Researcher: A histidine sits on a helix of our target, a Fis family transcriptional regulator from Halomonas kenyensis, facing the loops of an antibody Fv.

The target sequence is MIAKKERGKMERRLSAALTHACEQAKLLLPGFCWLTHEVDYQRFPESLVVTWVFDTHPNLANALKGDGRRQVADLTAEALAAAGLDVGDASRHLDFDSEEACEREHGGNWQRRLRSNSTRH

The starting Fv is VH: QVQLQQSGAELVRPGTSVKMSCKAAGYTFTSARLGWIKQRPGHGLEWIGDINPSYGYTNYNEKFKVKATLTADTSSVTAYMQLSSLTSEDSAIYYCTRDILLIIFYWGQGTLVTVSA VL: DIVMTQSPSSLAMSVGQKVTLSCKSSQSLQLSKDSIYVLAWYQQKPGQSPKMLVYFASLQQSGVPDRFIGSGSGTDFTLTISSVQAEDLADYFCQQFLIFRLTFGAGTKLELK

The predicted pose of the binder on its target:
């Protein structure tokens, strides 16, 4: 649980740290496009999910081969730690998606595909 | 709580090498990069480089690429920096740092290296 | 490299006075299209290692007194100490983290009268 008056500070920290991680990840991960987070501060931090969006499913699949999934979990943990948040197991706070899947399933409309409490980075 | 415990002061001769250590505690060693900073009196702070302890990936300031070698041992939760071909210009305090997304959140206490003939 | 220029190089102040320290970068520290600036401020007290006060130009690190206020945008940044205390005697450094080759300003030495 997080106090109501501290929610604004946490959201600013999360947004800055996740945007920074996003820009660094574009340099490291072929096909990576952007990430978003969603959170319900009434169930914090358990509700926090960071979704990593790639251009295509093949590029997403390649990024997660071998140690790739652990690398993304580590990057996510770094971003959350920069915001002052230690979640323990970052893999429980991860999700993955692609522009290709959004185009196919929602006509490219991310507002329809993402939950209303999502923030794109 | 985050702790970075560095090895003790070194008094060494020119032309030799020195290897210093930085033992980490209070966070997951693999969750952050470990950086190294040089501080000489009157010369400010200089970034030497950093290492990702999970994968051994390093970034070096080009000025230090030949001078410094960064390694890490996850089993001992320790990062190392070796400085080679020491000269008087290498006399400094060297800090290890916990770097999260290139942001230096925590600094070790520093290792003083004195290079003296 | 991104050159970080700090001014003044030293400053003497009385307890309770407002202090403003300047840091300028040789290029914009704006991250992408957002109003996020990748700049940090550090305090180094005599005989101690540096301690981070502010990151992302204006976000105060946990445990830092409220009197330390970071601000600025683009290439021009300030650290303001709203009411200087005796324990604020230190060197203050700015640092960019836009690119992996991190660079620091030369520092501002704060002395008490």
């Amino acid at each position: 649980m997080i106090a109501k008056k501290e929610r604004g500070k946490m959201e600013r920290r999360l947004s800055a740290a996740l945007t920074h991680a996003c820009e660094q990840a574009k340099l490291l991960l072929p096909g990576f496009c952007w990430l978003t987070h969603e959170v319900d501060y009434q169930r914090f931090p358990e509700s926090l999910v960071v979704t990593w969006v790639f251009d295509t499913h093949p590029n997403l699949a390649n990024a997660l081969k071998g140690d790739g999934r652990r690398q993304v979990a580590d990057l996510t943990a770094e971003a959350l730690a920069a915001a002052g948040l230690d979640v323990g197991d970052a893999s429980r706070h991860l999700d993955f998606d692609s522009e290709e899947a959004c185009e196919r399933e929602h006509g490219g409309n991310w507002q329809r595909r993402l939950r209303s409490n999502s923030t794109r980075h | 709580q985050v702790q970075l415990q560095q090895s003790g002061a070194e008094l060494v001769r020119p032309g030799t090498s020195v290897k210093m250590s930085c033992k980490a505690a209070g966070y997951t060693f693999t969750s952050a990069r470990l950086g190294w900073i040089k501080q000489r009196p009157g010369h400010g702070l200089e970034w030497i480089g950093d290492i990702n302890p999970s994968y051994g990936y390093t970034n070096y300031n080009e000025k230090f690429k030949v001078k410094a070698t960064l390694t890490a041992d996850t089993s001992s939760v320790t990062a190392y920096m070796q400085l080679s071909s020491l000269t008087s210009e290498d006399s400094a305090i060297y800090y290890c740092t916990r770097d999260i997304l290139l942001i230096i959140f925590y600094w070790g206490q520093g290792t003083l290296v004195t290079v003296s003939a | 490299d991104i050159v970080m220029t700090q001014s003044p190089s030293s400053l003497a102040m009385s307890v309770g006075q407002k202090v403003t320290l300047s840091c300028k970068s040789s290029q914009s520290l704006q991250l992408s299209k957002d109003s996020i600036y990748v700049l940090a401020w550090y305090q180094q007290k005599p005989g101690q290692s540096p301690k981070m006060l502010v990151y992302f130009a204006s976000l105060q690190q946990s445990g830092v007194p409220d009197r330390f206020i970071g601000s600025g945008s683009g290439t021009d940044f300030t650290l303001t100490i709203s009411s200087v205390q005796a324990e604020d005697l230190a060197d203050y450094f700015c640092q960019q983290f836009l690119i992996f080759r991190l660079t620091f300003g030369a520092g501002t030495k704060l002395e008490l009268k």

Modeller: That is H20. Target residues carry no prefix, H: and L: mark the antibody's heavy and light chains, and numbering is sequential along each. All structures and binding effects here are computed, not measured.

Researcher: What do H:S54→R, L:S32→G, L:D34→H and L:V38→L together do to affinity?

Modeller: They are predicted to raise it. L:D34 only grazes T19, whereas histidine packs against T19 and E23 and hydrogen-bonds to E23, plausibly a better neighbour for that acid. L:L38 reaches H20. Glycine gives up the E23 contact, H:R54 lies near the like-charged R70, and H:Y55 loses its bond to D74. The set shares the credit and becomes the template, our best so far.

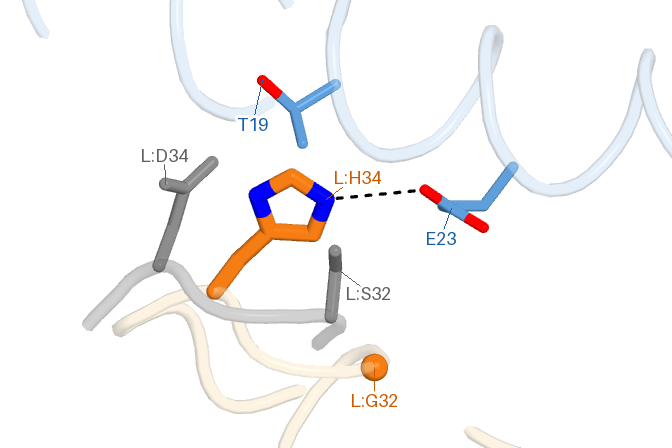
L:D34→H and L:S32→G by T19 and E23, with old side chains gray, new ones orange and target residues blue. Dashes in these pictures mark polar contacts in a single prediction; the text counts only contacts that most of the models share.

Researcher: True or false: the H:F105→N variant binds less tightly than the template.

Modeller: True, as predicted. The ring rests on A82, while asparagine finds no stable contact, so lost nonpolar packing may be the cost. The template stays.

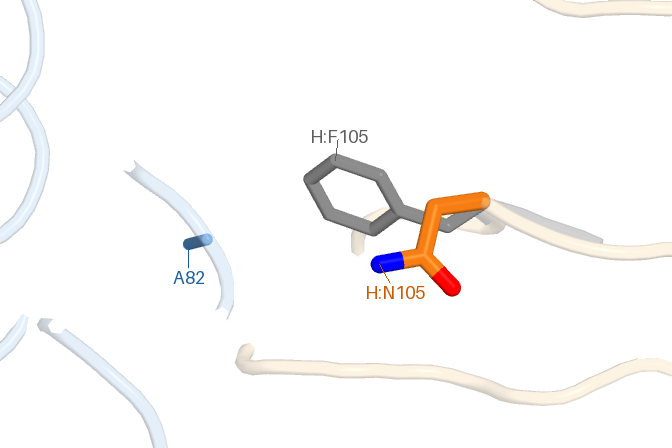
H:F105→N near A82.

Researcher: Is H:D99→V with H:I100→P and L:Q30→R an upgrade or a downgrade?

Modeller: A predicted upgrade, and our new template. Proline keeps isoleucine's packing on E78, A81 and A82 and may stiffen the loop. Valine brushes E78, removing a negative charge near that acid. L:R30 makes no lasting contact, while H:T28 gains hydrogen bonds to D86.

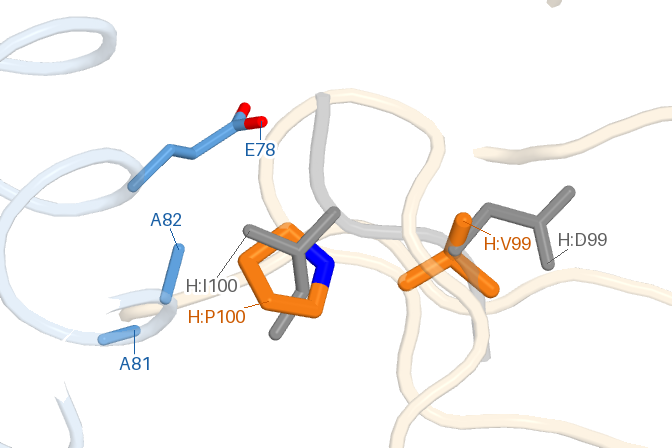
H:I100→P and H:D99→V by E78, A81 and A82.

Researcher: How would binding shift with H:Y27→E, H:L102→I, H:F105→Y and L:L38→Y?

Modeller: It is expected to weaken greatly, so we drop them. In the template, H:F105 sits on A82, while H:Y27 and L:L38 skim D86 and H20. The variant has no reliable placement, so its contacts cannot explain why.

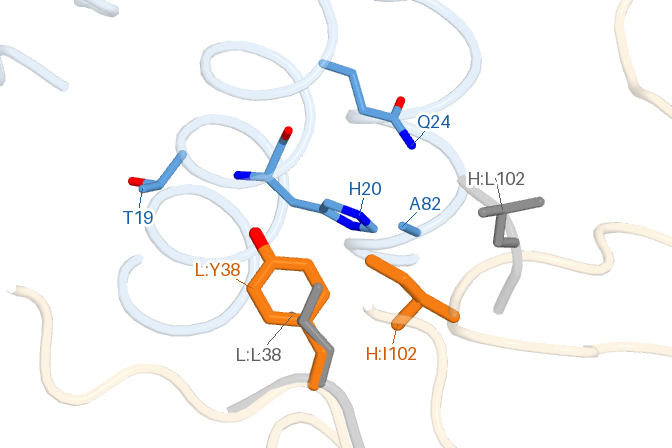
L:L38→Y and H:L102→I laid onto the template's pose, with T19, H20, Q24 and A82.

Researcher: What does H:N52→K do to affinity?

Modeller: It raises predicted affinity and is kept. Asparagine's hydrogen bond to D74 goes, and lysine has no steady partner, though H:Y55 now bonds to D67 and H:R54 packs against R70. Positive charge may suit the acids nearby, but that is inference.

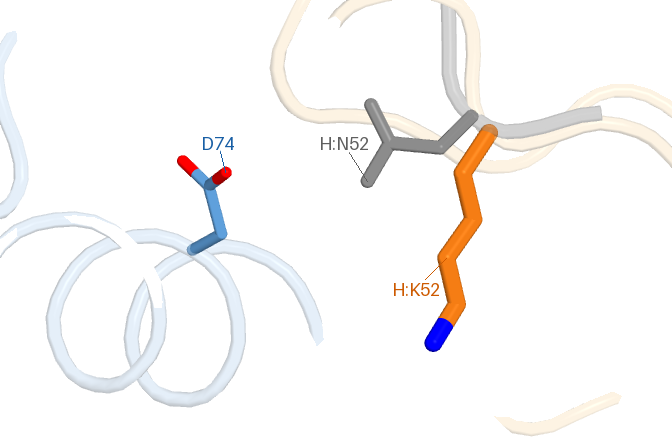
H:N52→K near D74.

Researcher: True or false: H:Y27→N, H:L101→I and L:H34→T loosen binding.

Modeller: True, and severely in the prediction, so the template stands. H:L101 normally nestles among H20, A21, E78, A79 and A82, and L:H34 bonds to E23. Altered branching or shorter reach could spoil those fits, but no dependable pose emerges.

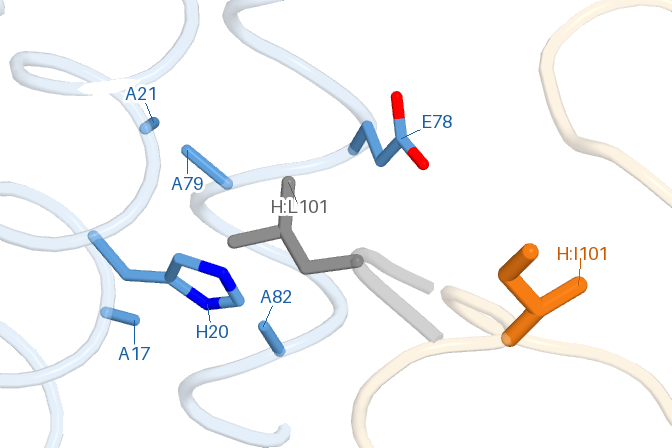
H:L101→I laid onto the template's pose, with H20, A21, E78, A79 and A82.

Researcher: Upgrade or downgrade: H:Y27→H, H:S31→A and L:L59→M?

Modeller: A large predicted downgrade, which we discard. Methionine keeps R12 and R13 and adds A16, histidine grazes D86 as tyrosine does, and alanine loses a faint touch on D74. H:Y55 switches from D67 to D74, and H:K52 pairs with E78. These shifts hardly explain the drop.

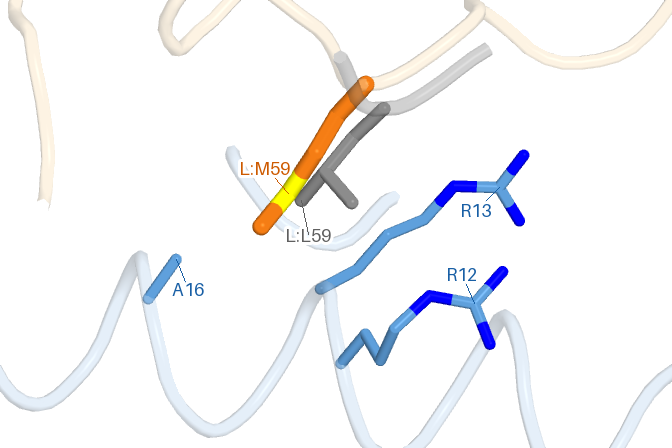
L:L59→M by R12, R13 and A16.

Researcher: How would binding respond to H:R33→Y, H:R54→Y and L:I36→T?

Modeller: It would likely weaken sharply, so none is kept. The arginines form salt bridges, H:R33 with E78 and H:R54 with D74, which neutral tyrosines cannot replace. Threonine also loses isoleucine's packing on T19. A new bridge from H:K52 to D74 apparently fails to compensate.

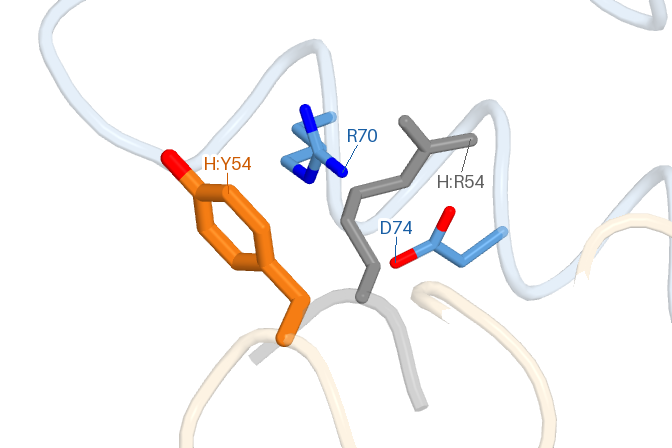
H:R54→Y by R70 and D74.

Researcher: What happens to affinity with H:R54→E, H:R98→K and H:L101→F?

Modeller: The computed affinity falls steeply, and the template stays. Glutamate pairs with R70 but faces the like charges of D67 and D74. Phenylalanine reaches Q24 and L75 yet leaves A82, perhaps too bulky for leucine's niche. H:K98 merely brushes A81, and the bridge from H:R33 to E78 disappears.

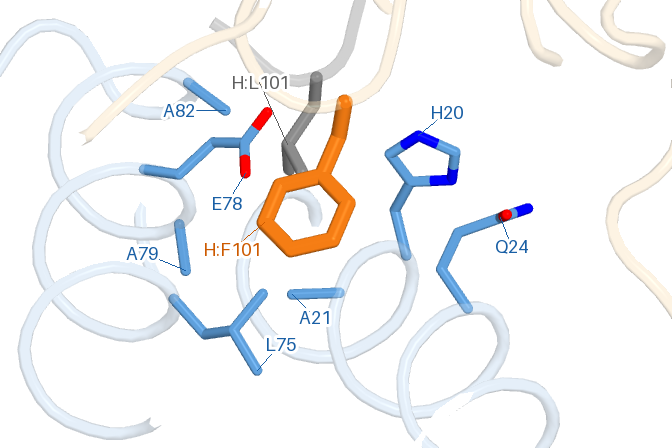
H:L101→F among H20, A21, Q24, L75, E78, A79 and A82.

Researcher: True or false: H:Y27→L, H:R33→S and L:F97→D weaken binding.

Modeller: True, by a wide predicted margin, so we leave them behind. They remove an arginine paired with E78 and a ring lying against H20, but the resulting pose is too uncertain to assign blame.

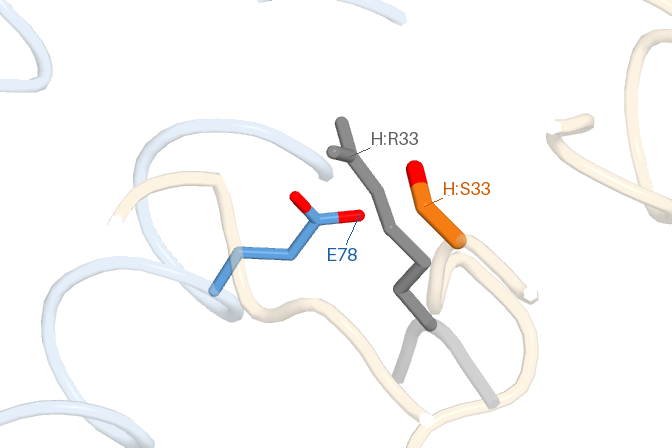
H:R33→S near E78.

Researcher: Is H:T28→I an upgrade or a downgrade?

Modeller: Neither, a sideways move in the prediction. Threonine's hydrogen bonds to D86 give way to glancing contact with V87 and G88, suggesting those bonds are dispensable. The template keeps threonine.

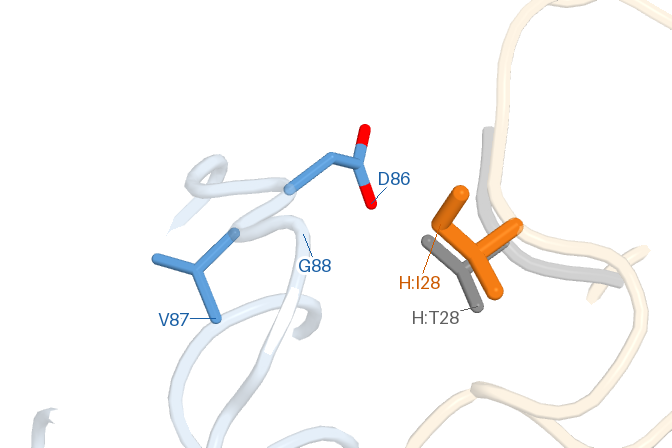
H:T28→I by D86, V87 and G88.

Researcher: How would binding shift with H:S31→T, H:Y57→K and H:F105→N?

Modeller: It would probably strengthen, and this becomes the template. Threonine's extra methyl suits A77, turning a graze into packing. H:N105 trades packing on A82 for a hydrogen bond to the A81 backbone, which H:R98 also engages. H:K57 has no steady contact. L:D66 gains a bridge to K9, while H:R33 loses its own to E78. H:F105→N alone is unfavourable in the earlier template, so context seems to matter.

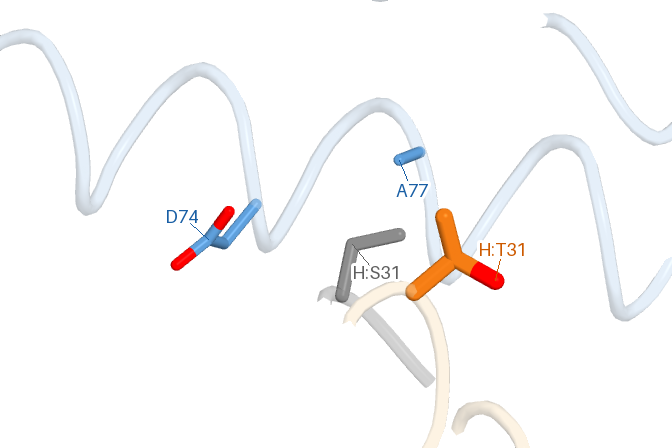
H:S31→T by D74 and A77.

Researcher: What do H:Y27→H, H:Y55→F and L:F56→R do to affinity?

Modeller: They greatly reduce predicted affinity and are dropped. H:Y55 loses the hydroxyl that bonds to D67 and D74, and a charge replaces the ring covering A16, A17 and H20. Either could hurt, but no trustworthy pose shows how.

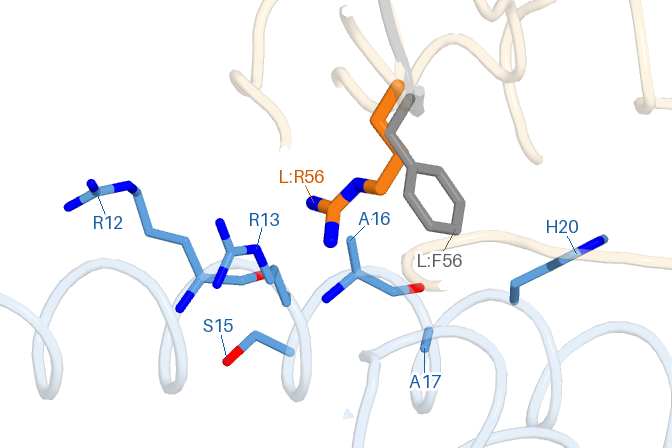
L:F56→R laid onto the template's pose, with R12, R13, A16, A17 and H20.

Researcher: True or false: L:S35→D loosens binding.

Modeller: False; predicted binding is roughly equal. Neither residue holds a target contact, though H:Y55 loses its bond to D74. Serine stays.

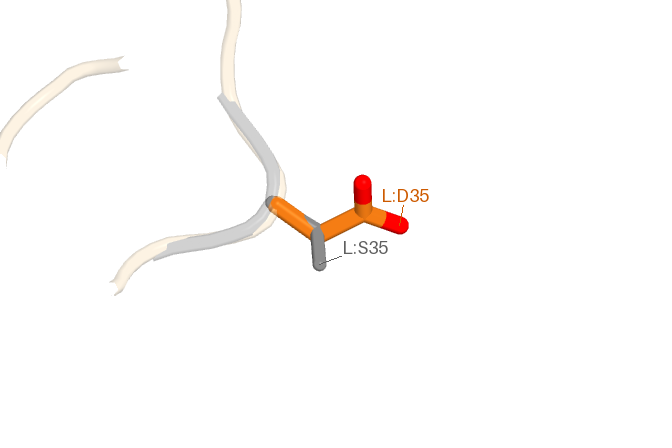
L:S35→D, with no target residue close enough to draw.

Researcher: Which design comes out best?

Modeller: The one combining rounds 1, 3, 5 and 12, with a confidently modelled interface and far stronger predicted binding than the start.

Its sequence is VH: QVQLQQSGAELVRPGTSVKMSCKAAGYTFTTARLGWIKQRPGHGLEWIGDIKPRYGKTNYNEKFKVKATLTADTSSVTAYMQLSSLTSEDSAIYYCTRVPLLIINYWGQGTLVTVSA VL: DIVMTQSPSSLAMSVGQKVTLSCKSSQSLRLGKHSIYLLAWYQQKPGQSPKMLVYFASLQQSGVPDRFIGSGSGTDFTLTISSVQAEDLADYFCQQFLIFRLTFGAGTKLELK

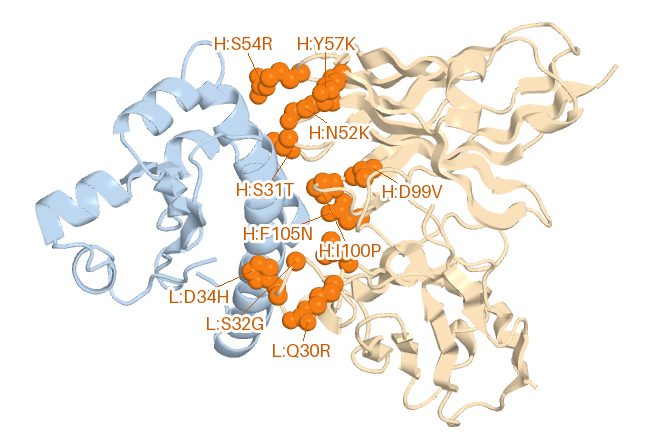
The final complex, target pale blue and binder pale orange, with changed side chains as orange spheres.

Researcher: So what does this target want?

Modeller: The predictions favour nonpolar side chains around H20 and the helical alanines: leucine at H:101, L:31 and L:38, phenylalanine at L:56 and L:97, and proline at H:100. Along the acidic stretches, they favour positive charge at H:52 and H:54, and hydrogen-bond donors at H:55 for D67 and D74 and at L:34 for E23.

They argue against acid at H:54, reshaping H:L101, charging the rings around H20, or replacing H:Y27, which barely meets the target yet is changed in every round that loses a reliable pose. These warnings all come from combined changes, so each remains tentative.